Student: The target is RelE, an addiction module toxin from the Terrabacteria group, and the binder is an antibody Fv.

Target sequence: MPEFQLVPSKRFEDDFRELPKKIQSQVLKALDRIKTDPYHGQKLRGVKIGQYRYRVGDYRIRYDIERLAIYLHVVRHRSEVYRK

Starting design: VH: QVQLVESGGGVVRPGRSLRLSCAASGFTFSKYLMNWVRQAPGKGLEWVAYITAPLGLIYYRDSVKGRFTISRDDSKNTLYLQMNSLRTEDTAVYYCARTTRDYDPGFIYISLMDVWGLGTTVTVSS VL: DIVMTQSPLSLSVTPGEPASISCRSSQSLLGRLGNSELDWYLQKPGHSPQLLIYLASKRFSGVPDRFSGSGSGTEYTLKISRVEAEDVGVYYCMQTRLIPLTFGQGTKLEIK

Computed backbone of the complex, before any changes:
């Protein structure tokens, strides 16, 4: 079976660094699930970057899939909107 | 002054182990993706592994996967490469390299290695 | 894996004359925003590599403007408008589009 690779952006790394430690732990578990089945995330229409969304409590992970790479863009509170 | 200094190279027989260290200074080490890149004698450059921060995501080239372990200790500003089950084809100068954060905003970029160490030599021979 | 192929592998140039090095990838290096994820490095004799060009065409800080990069998709070129003695070394392209990161074989530039 092909193995997907997680490729975090600088922005994703910065977002993660600012999360509470409890949320960081939950995000790491979510990343394991995303790596196993990246197409299970919600696909969004009308966006150029971050076409997939994965829920982690009140936070959302936005990512894209290209070949075997999963590009992690942001992890933000659901009240925030990913711009770009 | 930004600096990376590798150490721990040596001459060993096949099947043995070595641990490389890369001491970082002059920048906030914990914010940077770090790489190991090697160069066999008379040959070109070959990327070996990287580790991100703070997520700690790790990727290896296939030929070292399962034998090499990259790690970092942000409290000591040090990058490591544990090399087990060494083979003659692992003979190389090993460089550590920092991925820059000084590039165009908004781009997703895996690696742009702006600071390199001087390298440490690993020789695996019978 | 993305295979990077450089040509020529060796180049001998008269000082003051231009030089051109090609790099071809087995897959497109274009990112989602239309930028090309290819870097150029120079390794001078006895030294570790140094970054010259990133995103195919952008000069890294401190790199002389006689160096320029171009190309898109699968074909890229590094040009030196006027070669100087300090430009001697091995030039590598490297793709940053996919893991594993991969280098070209290198192009050795020498002075005639």
């Amino acid at each position: 079976m092909p193995e997907f690779q997680l490729v975090p952006s600088k922005r994703f790394e910065d977002d993660f660094r600012e999360l509470p430690k409890k949320i960081q732990s939950q995000v790491l578990k979510a990343l394991d699930r995303i790596k196993t089945d990246p197409y299970h995330g919600q696909k969004l229409r009308g966006v150029k970057i971050g076409q997939y969304r994965y829920r982690v409590g009140d936070y959302r992970i936005r990512y894209d899939i290209e070949r075997l790479a999963i590009y992690l863009h942001v992890v933000r509170h659901r009240s925030e909107v990913y711009r770009k | 002054q930004v600096q990376l200094v590798e150490s721990g190279g040596g001459v060993v027989r096949p099947g043995r182990s070595l641990r490389l260290s890369c001491a970082a200074s002059g920048f906030t080490f914990s914010k940077y993706l770090m790489n190991w890149v090697r160069q066999a004698p008379g040959k070109g450059l070959e990327w070996v592994a990287y580790i991100t921060a703070p997520l700690g995501l790790i990727y290896y080239r296939d030929s070292v996967k399962g034998r090499f372990t990259i790690s970092r200790d942000d409290s000591k500003n040090t990058l490591y490469l544990q090399m087990n089950s060494l083979r003659t084809e692992d003979t190389a100068v090993y460089y550590c390299a920092r991925t820059t954060r000084d590039y165009d905003p908004g781009f997703i970029y895996i690696s742009l290695m702006d600071v390199w160490g001087l390298g440490t030599t690993v020789t695996v021979s019978s | 894996d993305i295979v990077m192929t450089q040509s020529p592998l060796s180049l001998s140039v008269t000082p003051g004359e231009p030089a051109s090095i090609s790099c071809r990838s087995s897959q497109s290096l274009l990112g989602r925003l239309g930028n090309s994820e290819l870097d150029w490095y120079l390794q001078k004799p006895g030294h570790s590599p140094q970054l010259l060009i990133y995103l195919a065409s952008k000069r890294f800080s401190g790199v002389p403007d006689r160096f320029s990069g171009s190309g898109s998709g699968t074909e890229y070129t590094l040009k030196i408008s006027r070669v100087e003695a300090e430009d001697v070394g091995v030039y590598y392209c490297m793709q940053t589009r996919l893991i594993p990161l991969t280098f070209g074989q290198g192009t050795k530039l020498e002075i005639k």

Which site does the antibody cover?

Tutor: A set of strands and the adjoining helical surface, mixing hydrophobic and charged side chains. All structures and outcomes here are computed, and none is confirmed by experiment. Numbering is sequential along each chain, and binder residues are labelled heavy or light.

Student: Take heavy A to N at position 53 with light R to D at 32, L to W at 33 and L to D at 98. Is this variant stronger or weaker than the start?

Tutor: Far weaker, by prediction. Light R32 originally forms salt bridges with target D64 and E66, which aspartate would plausibly repel. But the variant cannot be placed reliably, and any of the substitutions could contribute.

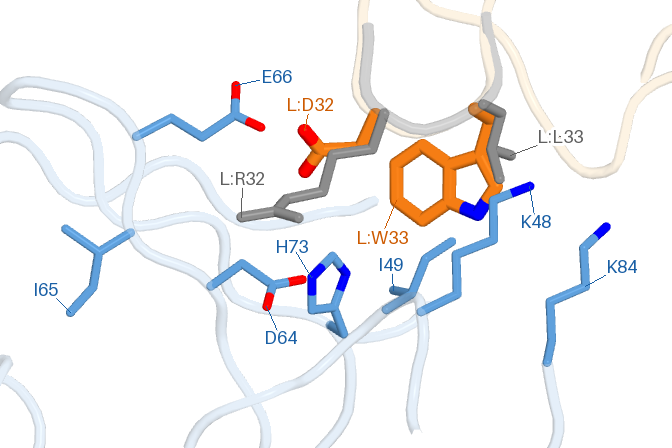
Light R to D at position 32 and L to W at 33, overlaid on the earlier pose, with old side chains gray, new ones orange and target residues including K48, I49, D64 and E66 blue. Here and below, any dashes link polar atoms that lie close in one sampled model; a bond that most other predictions lack is treated as absent in the text.

Student: What is expected of heavy L to F at position 57 and Y to L at 59, with light L to E at 33 and R to Y at 97?

Tutor: Probably greatly diminished binding. In the start, heavy Y59 hydrogen-bonds to the target L6 backbone and light R97 pairs with target E66. Their replacements lack that chemistry, though no trustworthy pose shows what happens.

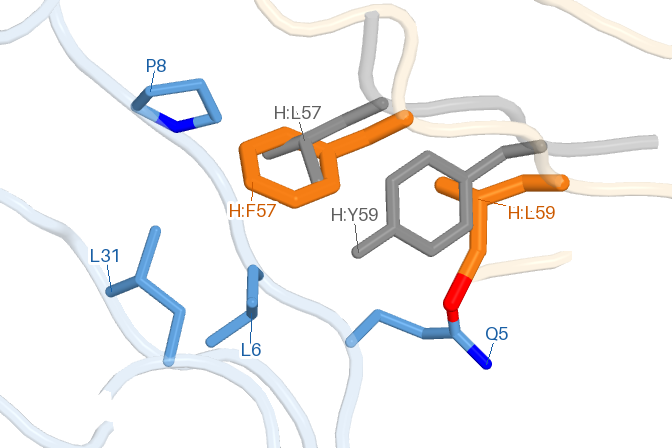
Heavy L to F at position 57 and Y to L at 59, near target Q5, L6 and P8.

Student: With only heavy L to F at position 57, does the binder hold on differently?

Tutor: Not really, in the model. Both hydrophobic side chains rest against target L6 and P8. The start remains the best design so far.

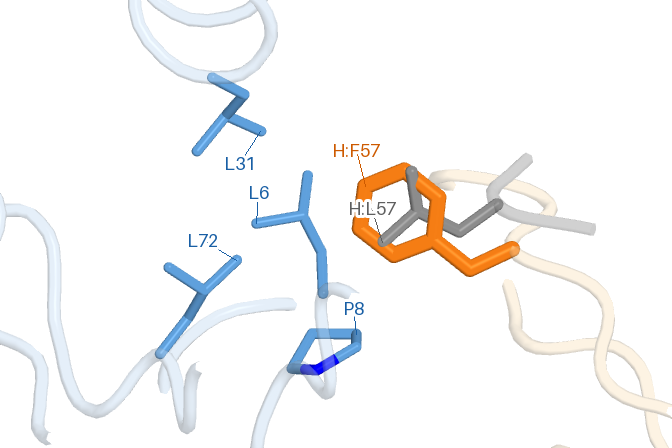
Heavy L to F at position 57, near target L6 and P8.

Student: Would heavy L to Y at position 55 be a gain or a loss?

Tutor: A large predicted loss. Leucine nestles among target P8, F12, E13 and F16. Tyrosine may be too bulky or polar there, although its placement is uncertain.

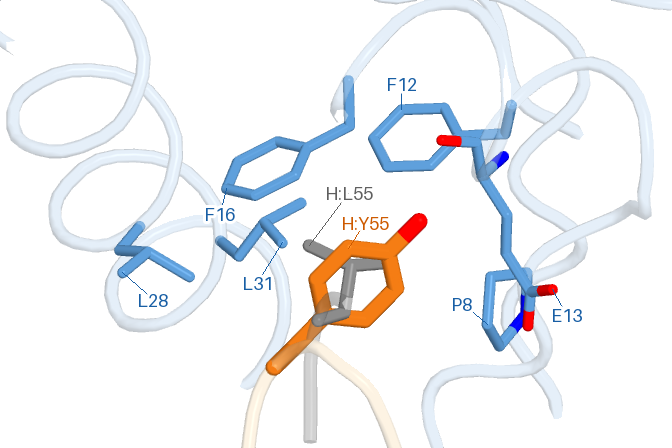
Heavy L to Y at position 55, near target P8, F12 and F16.

Student: Would heavy T to N at position 100 strengthen the grip?

Tutor: Yes, predicted binding improves, and this substitution is kept. Neither residue steadily touches the target, so the effect seems indirect. Neighboring heavy R101 gains a hydrogen bond to the target P8 backbone and a salt bridge with E13, while heavy T52 and L55 lose their bonds to that glutamate.

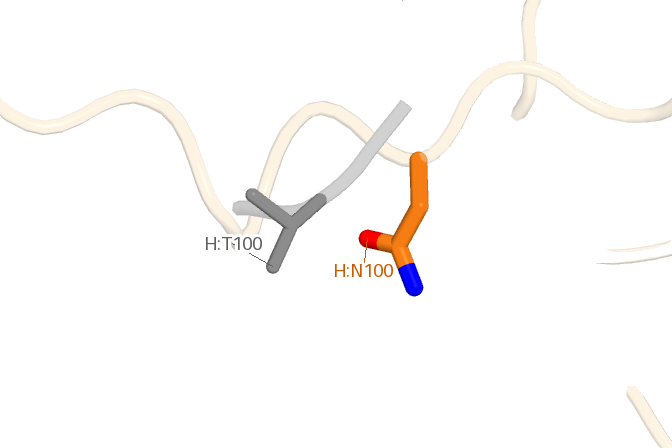
Heavy T to N at position 100, with no target residue close enough to draw.

Student: Is heavy L to I at position 55 tolerated without loss of affinity?

Tutor: Yes, with predicted affinity about unchanged. Isoleucine, similarly sized and aliphatic, still meets target P8, F12 and F16, and also touches E13. Leucine stays.

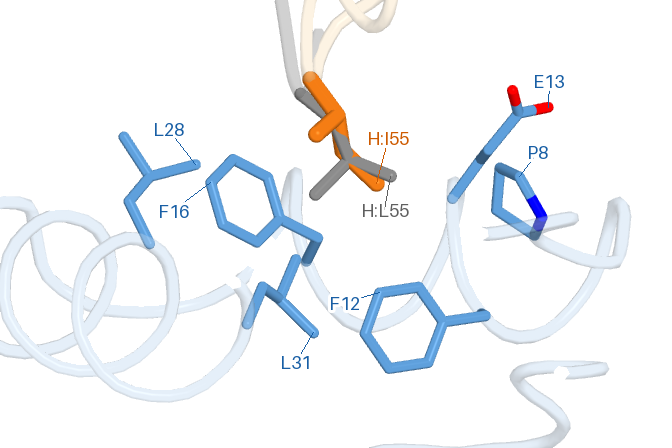
Heavy L to I at position 55, near target P8, F12, E13 and F16.

Student: Is heavy I to W at position 108 stronger or weaker than the best design so far?

Tutor: Stronger in the prediction, so it carries forward. Isoleucine has no stable contact at this stage. Tryptophan spreads across target V7, P8, S9, Y71 and H73 and hydrogen-bonds to the V7 and L72 backbones, suggesting that its ring fills unused space along the strands.

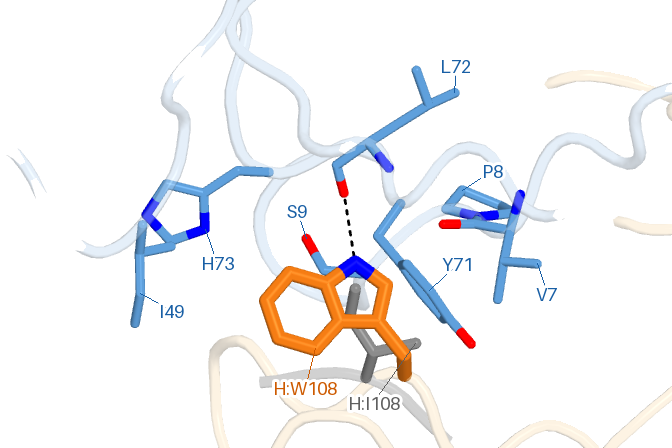
Heavy I to W at position 108, near target V7, Y71, L72 and H73.

Student: What should we expect from heavy D to T at position 102 with light R to N at 32?

Tutor: Probably diminished binding. Heavy position 102 only grazes target K10 either way, whereas light N32 gives up arginine's salt bridge to target D64 and packing against Y71. The lost positive charge is a plausible cause, though it is not isolated.

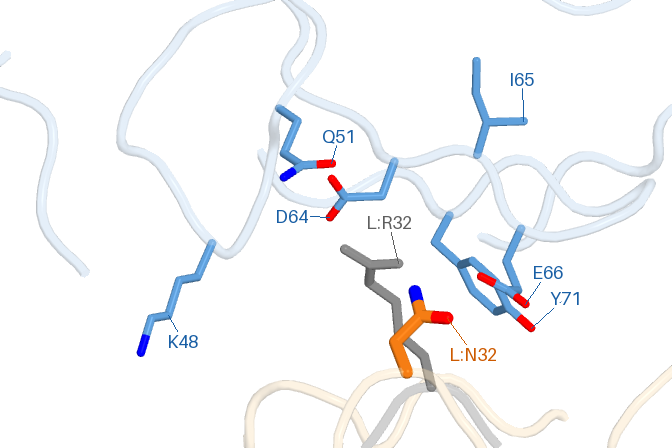
Light R to N at position 32, near target D64, E66 and Y71.

Student: Does heavy W to S at position 108 change the hold?

Tutor: Yes, the modelled hold loosens. Serine merely brushes target S9 and K10, apparently too small to replace tryptophan's broad contact with the strands.

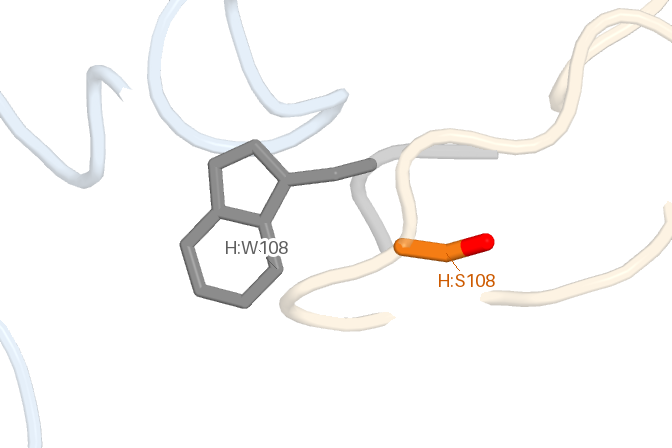
Heavy W to S at position 108, with the old binder overlaid on the new pose and no target residue close enough to draw.

Student: Is heavy L to Y at position 55 with G to S at 106 a gain or a loss?

Tutor: A large computed loss. Tyrosine keeps target F12 and F16 but trades P8 for L28 and L31, while heavy position 106 makes no lasting contact either way. Since tyrosine alone also fares badly, it is the likelier cause.

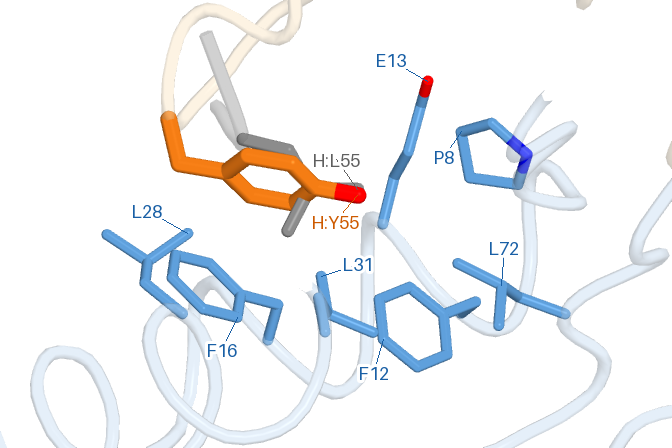
Heavy L to Y at position 55, near target F12, F16, L28 and L31.

Student: Would light L to I at position 98 and I to L at 99 tighten the grip?

Tutor: No, predicted binding stays roughly level, and neither is kept. Light position 98 remains peripheral, while 99 loses its packing and backbone hydrogen bond with target Q5. New bonds from heavy T52 and A53 to target E13 may compensate.

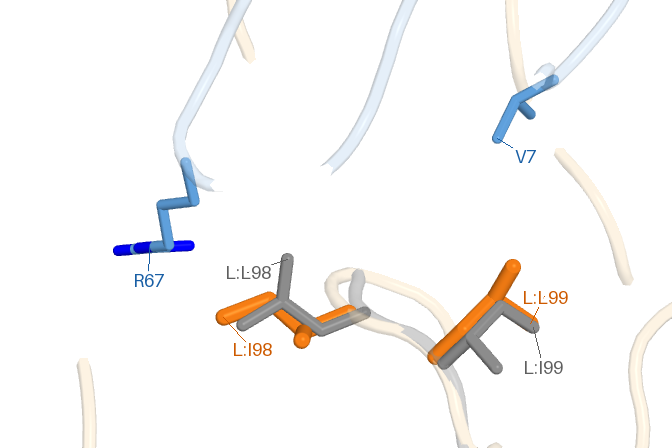
Light L to I at position 98 and I to L at 99, near target V7 and R67, with the old binder overlaid on the new pose.

Student: Are heavy T to D at position 52, Y to L at 59 and R to H at 101 tolerated, together with light S to D at 28?

Tutor: No, predicted affinity falls. Heavy D52 puts negative charge beside target E13, heavy H101 offers that glutamate a hydrogen bond instead of a salt bridge, and heavy L59 loses the bond to the target L6 backbone. Light D28 has no consistent contact. The blame cannot be apportioned.

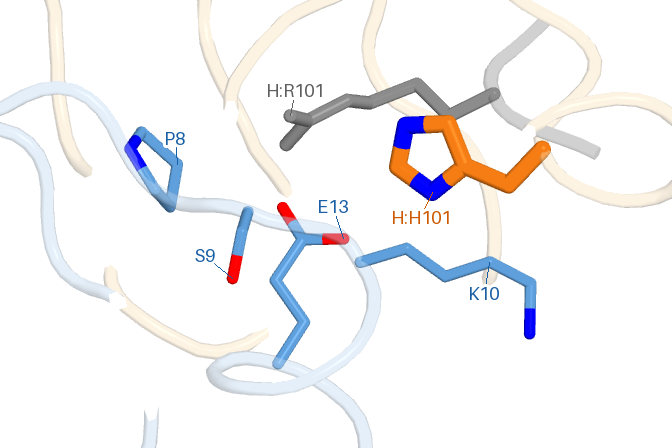
Heavy R to H at position 101, near target P8, S9, K10 and E13.

Student: Does light L to I at position 30 with R to E at 97 make a stronger or weaker binder?

Tutor: Weaker, as modelled. Light position 30 has no firm contact either way. Light E97 pairs with target R67, but arginine's bonds to target E66 and Y71 disappear, as do heavy W108's bonds to the target backbone. The new salt bridge apparently cannot cover those losses.

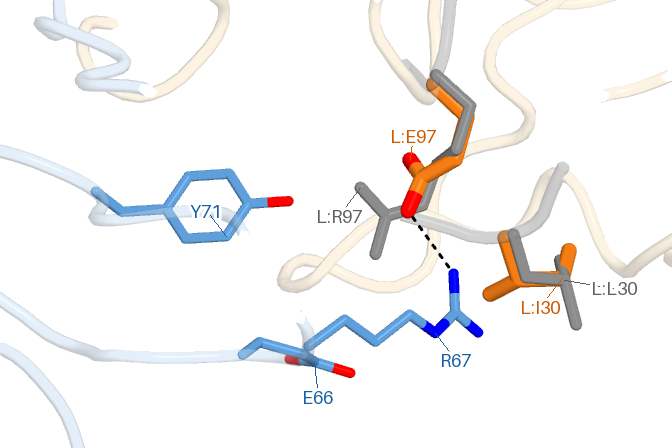
Light L to I at position 30 and R to E at 97, with target E66, R67 and Y71.

Student: What is the expected outcome of heavy F to G at position 107 and W to F at 108?

Tutor: Probably improved binding, and both carry forward. Where heavy F107 only skims the target, glycine forms a backbone-to-backbone hydrogen bond with target K10, which also gains a salt bridge from heavy D102. Heavy F108 preserves aromatic packing without tryptophan's hydrogen bonds. Glycine's flexibility may let the loop settle, but the credit belongs to the pair.

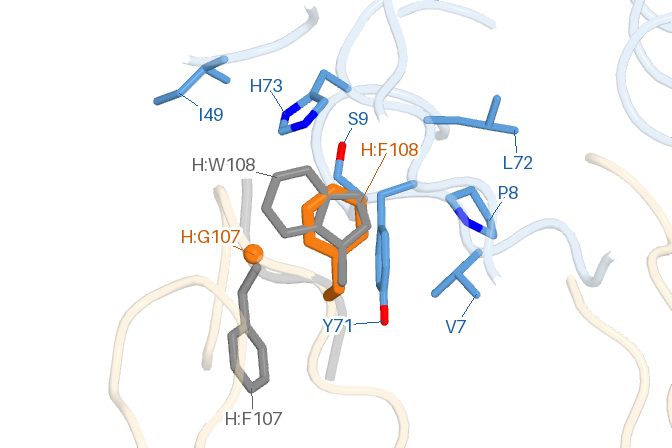
Heavy F to G at position 107 and W to F at 108, near target V7, S9, Y71 and H73.

Student: Swap in heavy P to A at position 54, L to I at 57 and Y to F at 109, plus light E to Y at 37. Does the hold differ?

Tutor: Yes, it is predicted to hold better, and all four are kept. The pose shifts. Heavy A54, with an amide hydrogen that proline lacks, gains a backbone bond to target E13, while heavy I57 retains target L6 and P8. Heavy F109 newly covers target V7, S9 and Y71, and light Y37 newly reaches that same tyrosine. Any of these might help.

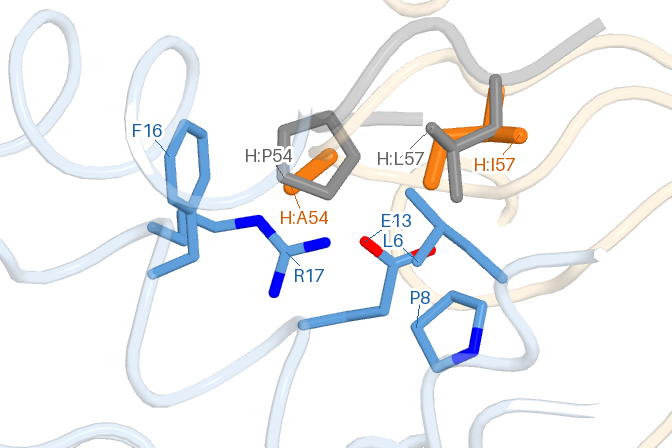
Heavy P to A at position 54 and L to I at 57, near target L6, P8, E13 and R17.

Student: Would light R to L at position 97 be a gain or a loss?

Tutor: Neither, by prediction, so arginine stays. Leucine still lies against target R67. It loses the bond to the target E66 backbone but removes a positive charge beside R67, and these effects may cancel.

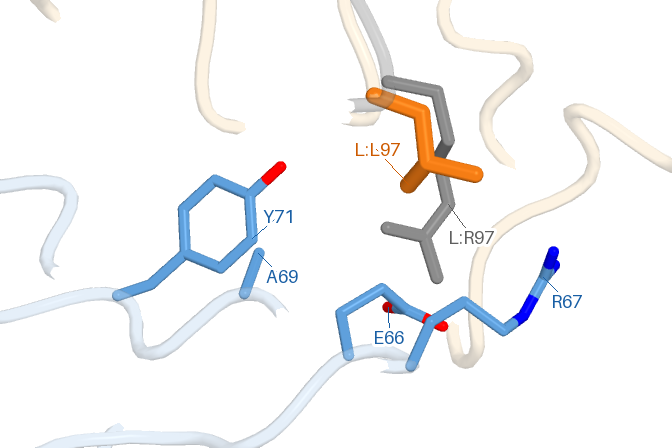
Light R to L at position 97, near target E66, R67 and Y71.

Student: Would heavy K to W at position 31, T to V at 52 and L to R at 55, with light R to E at 97, strengthen the grip?

Tutor: No, the predicted grip weakens greatly. Valine lacks the hydroxyl that heavy T52 offers target E13, and heavy R55 would bring charge to a hydrophobic patch. Without a dependable pose, both explanations are tentative.

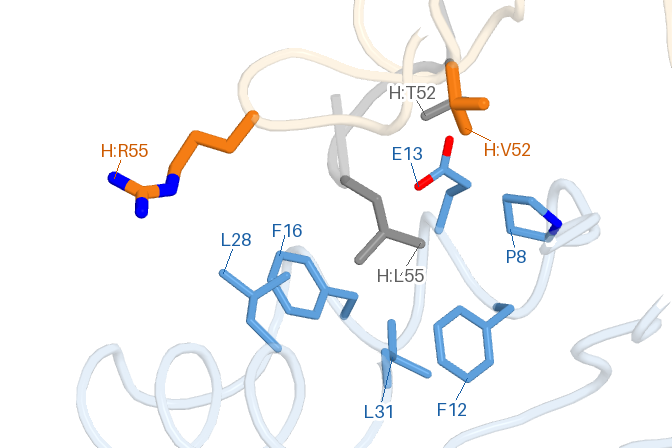
Heavy T to V at position 52 and L to R at 55, overlaid on the earlier pose near target P8, F12, E13 and F16.

Student: Are light L to I at position 98 and I to L at 99 tolerated in the best design so far?

Tutor: No, here computed affinity drops. Light position 98 moves from target L68 to R67, and 99 again loses its bond to target Q5. Heavy Y32 also lets go of target K10. Heavy T52 and A53 already bond to target E13, perhaps leaving less room for compensation.

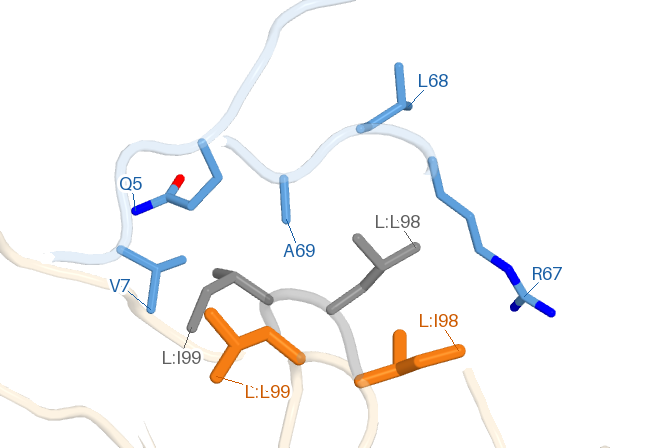
Light L to I at position 98 and I to L at 99, near target Q5, V7, R67 and L68.

Student: Which design is best overall?

Tutor: The one with heavy A54, I57, N100, G107, F108 and F109 and light Y37, predicted to bind far better than the start, with a confidently modelled interface.

Its sequence: VH: QVQLVESGGGVVRPGRSLRLSCAASGFTFSKYLMNWVRQAPGKGLEWVAYITAALGIIYYRDSVKGRFTISRDDSKNTLYLQMNSLRTEDTAVYYCARTNRDYDPGGFFISLMDVWGLGTTVTVSS VL: DIVMTQSPLSLSVTPGEPASISCRSSQSLLGRLGNSYLDWYLQKPGHSPQLLIYLASKRFSGVPDRFSGSGSGTEYTLKISRVEAEDVGVYYCMQTRLIPLTFGQGTKLEIK

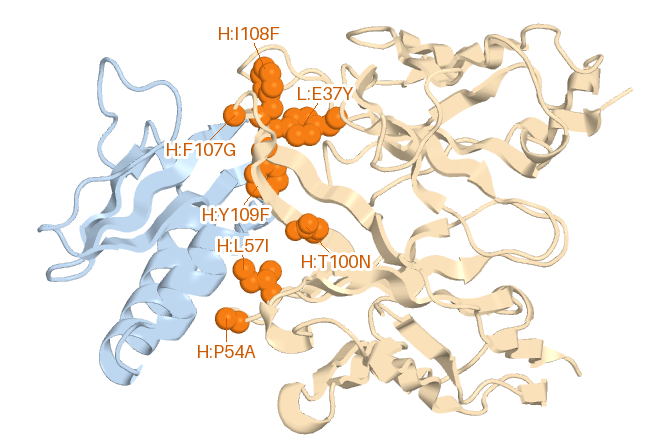
The whole final complex, with the target pale blue, the binder pale orange and side chains that differ from the start as orange spheres.

Student: So what does this target want from a binder?

Tutor: The predictions favor leucine or isoleucine at heavy 55, against target P8, F12 and F16, and a hydrophobic side chain at heavy 57, where shape matters less. They favor aromatic cover for target V7, S9 and Y71, supplied by heavy 108 in earlier poses and by heavy F109, with light Y37 alongside, in the final one.

Around that core, the favored design offers target E13 hydrogen bonds from heavy T52 and the nearby backbone, bonds to the target backbone through heavy Y59 and R101, pairs light R32 with target D64, and sets light I99 against target Q5. Light 97 accepts arginine or leucine.

The predictions argue most directly against tyrosine at heavy 55 and against shrinking an engaged aromatic at heavy 108 to serine. Less certainly, since these substitutions come in groups, they discourage charge at heavy 55, removing light R32, and placing acids beside target E13, D64 or E66.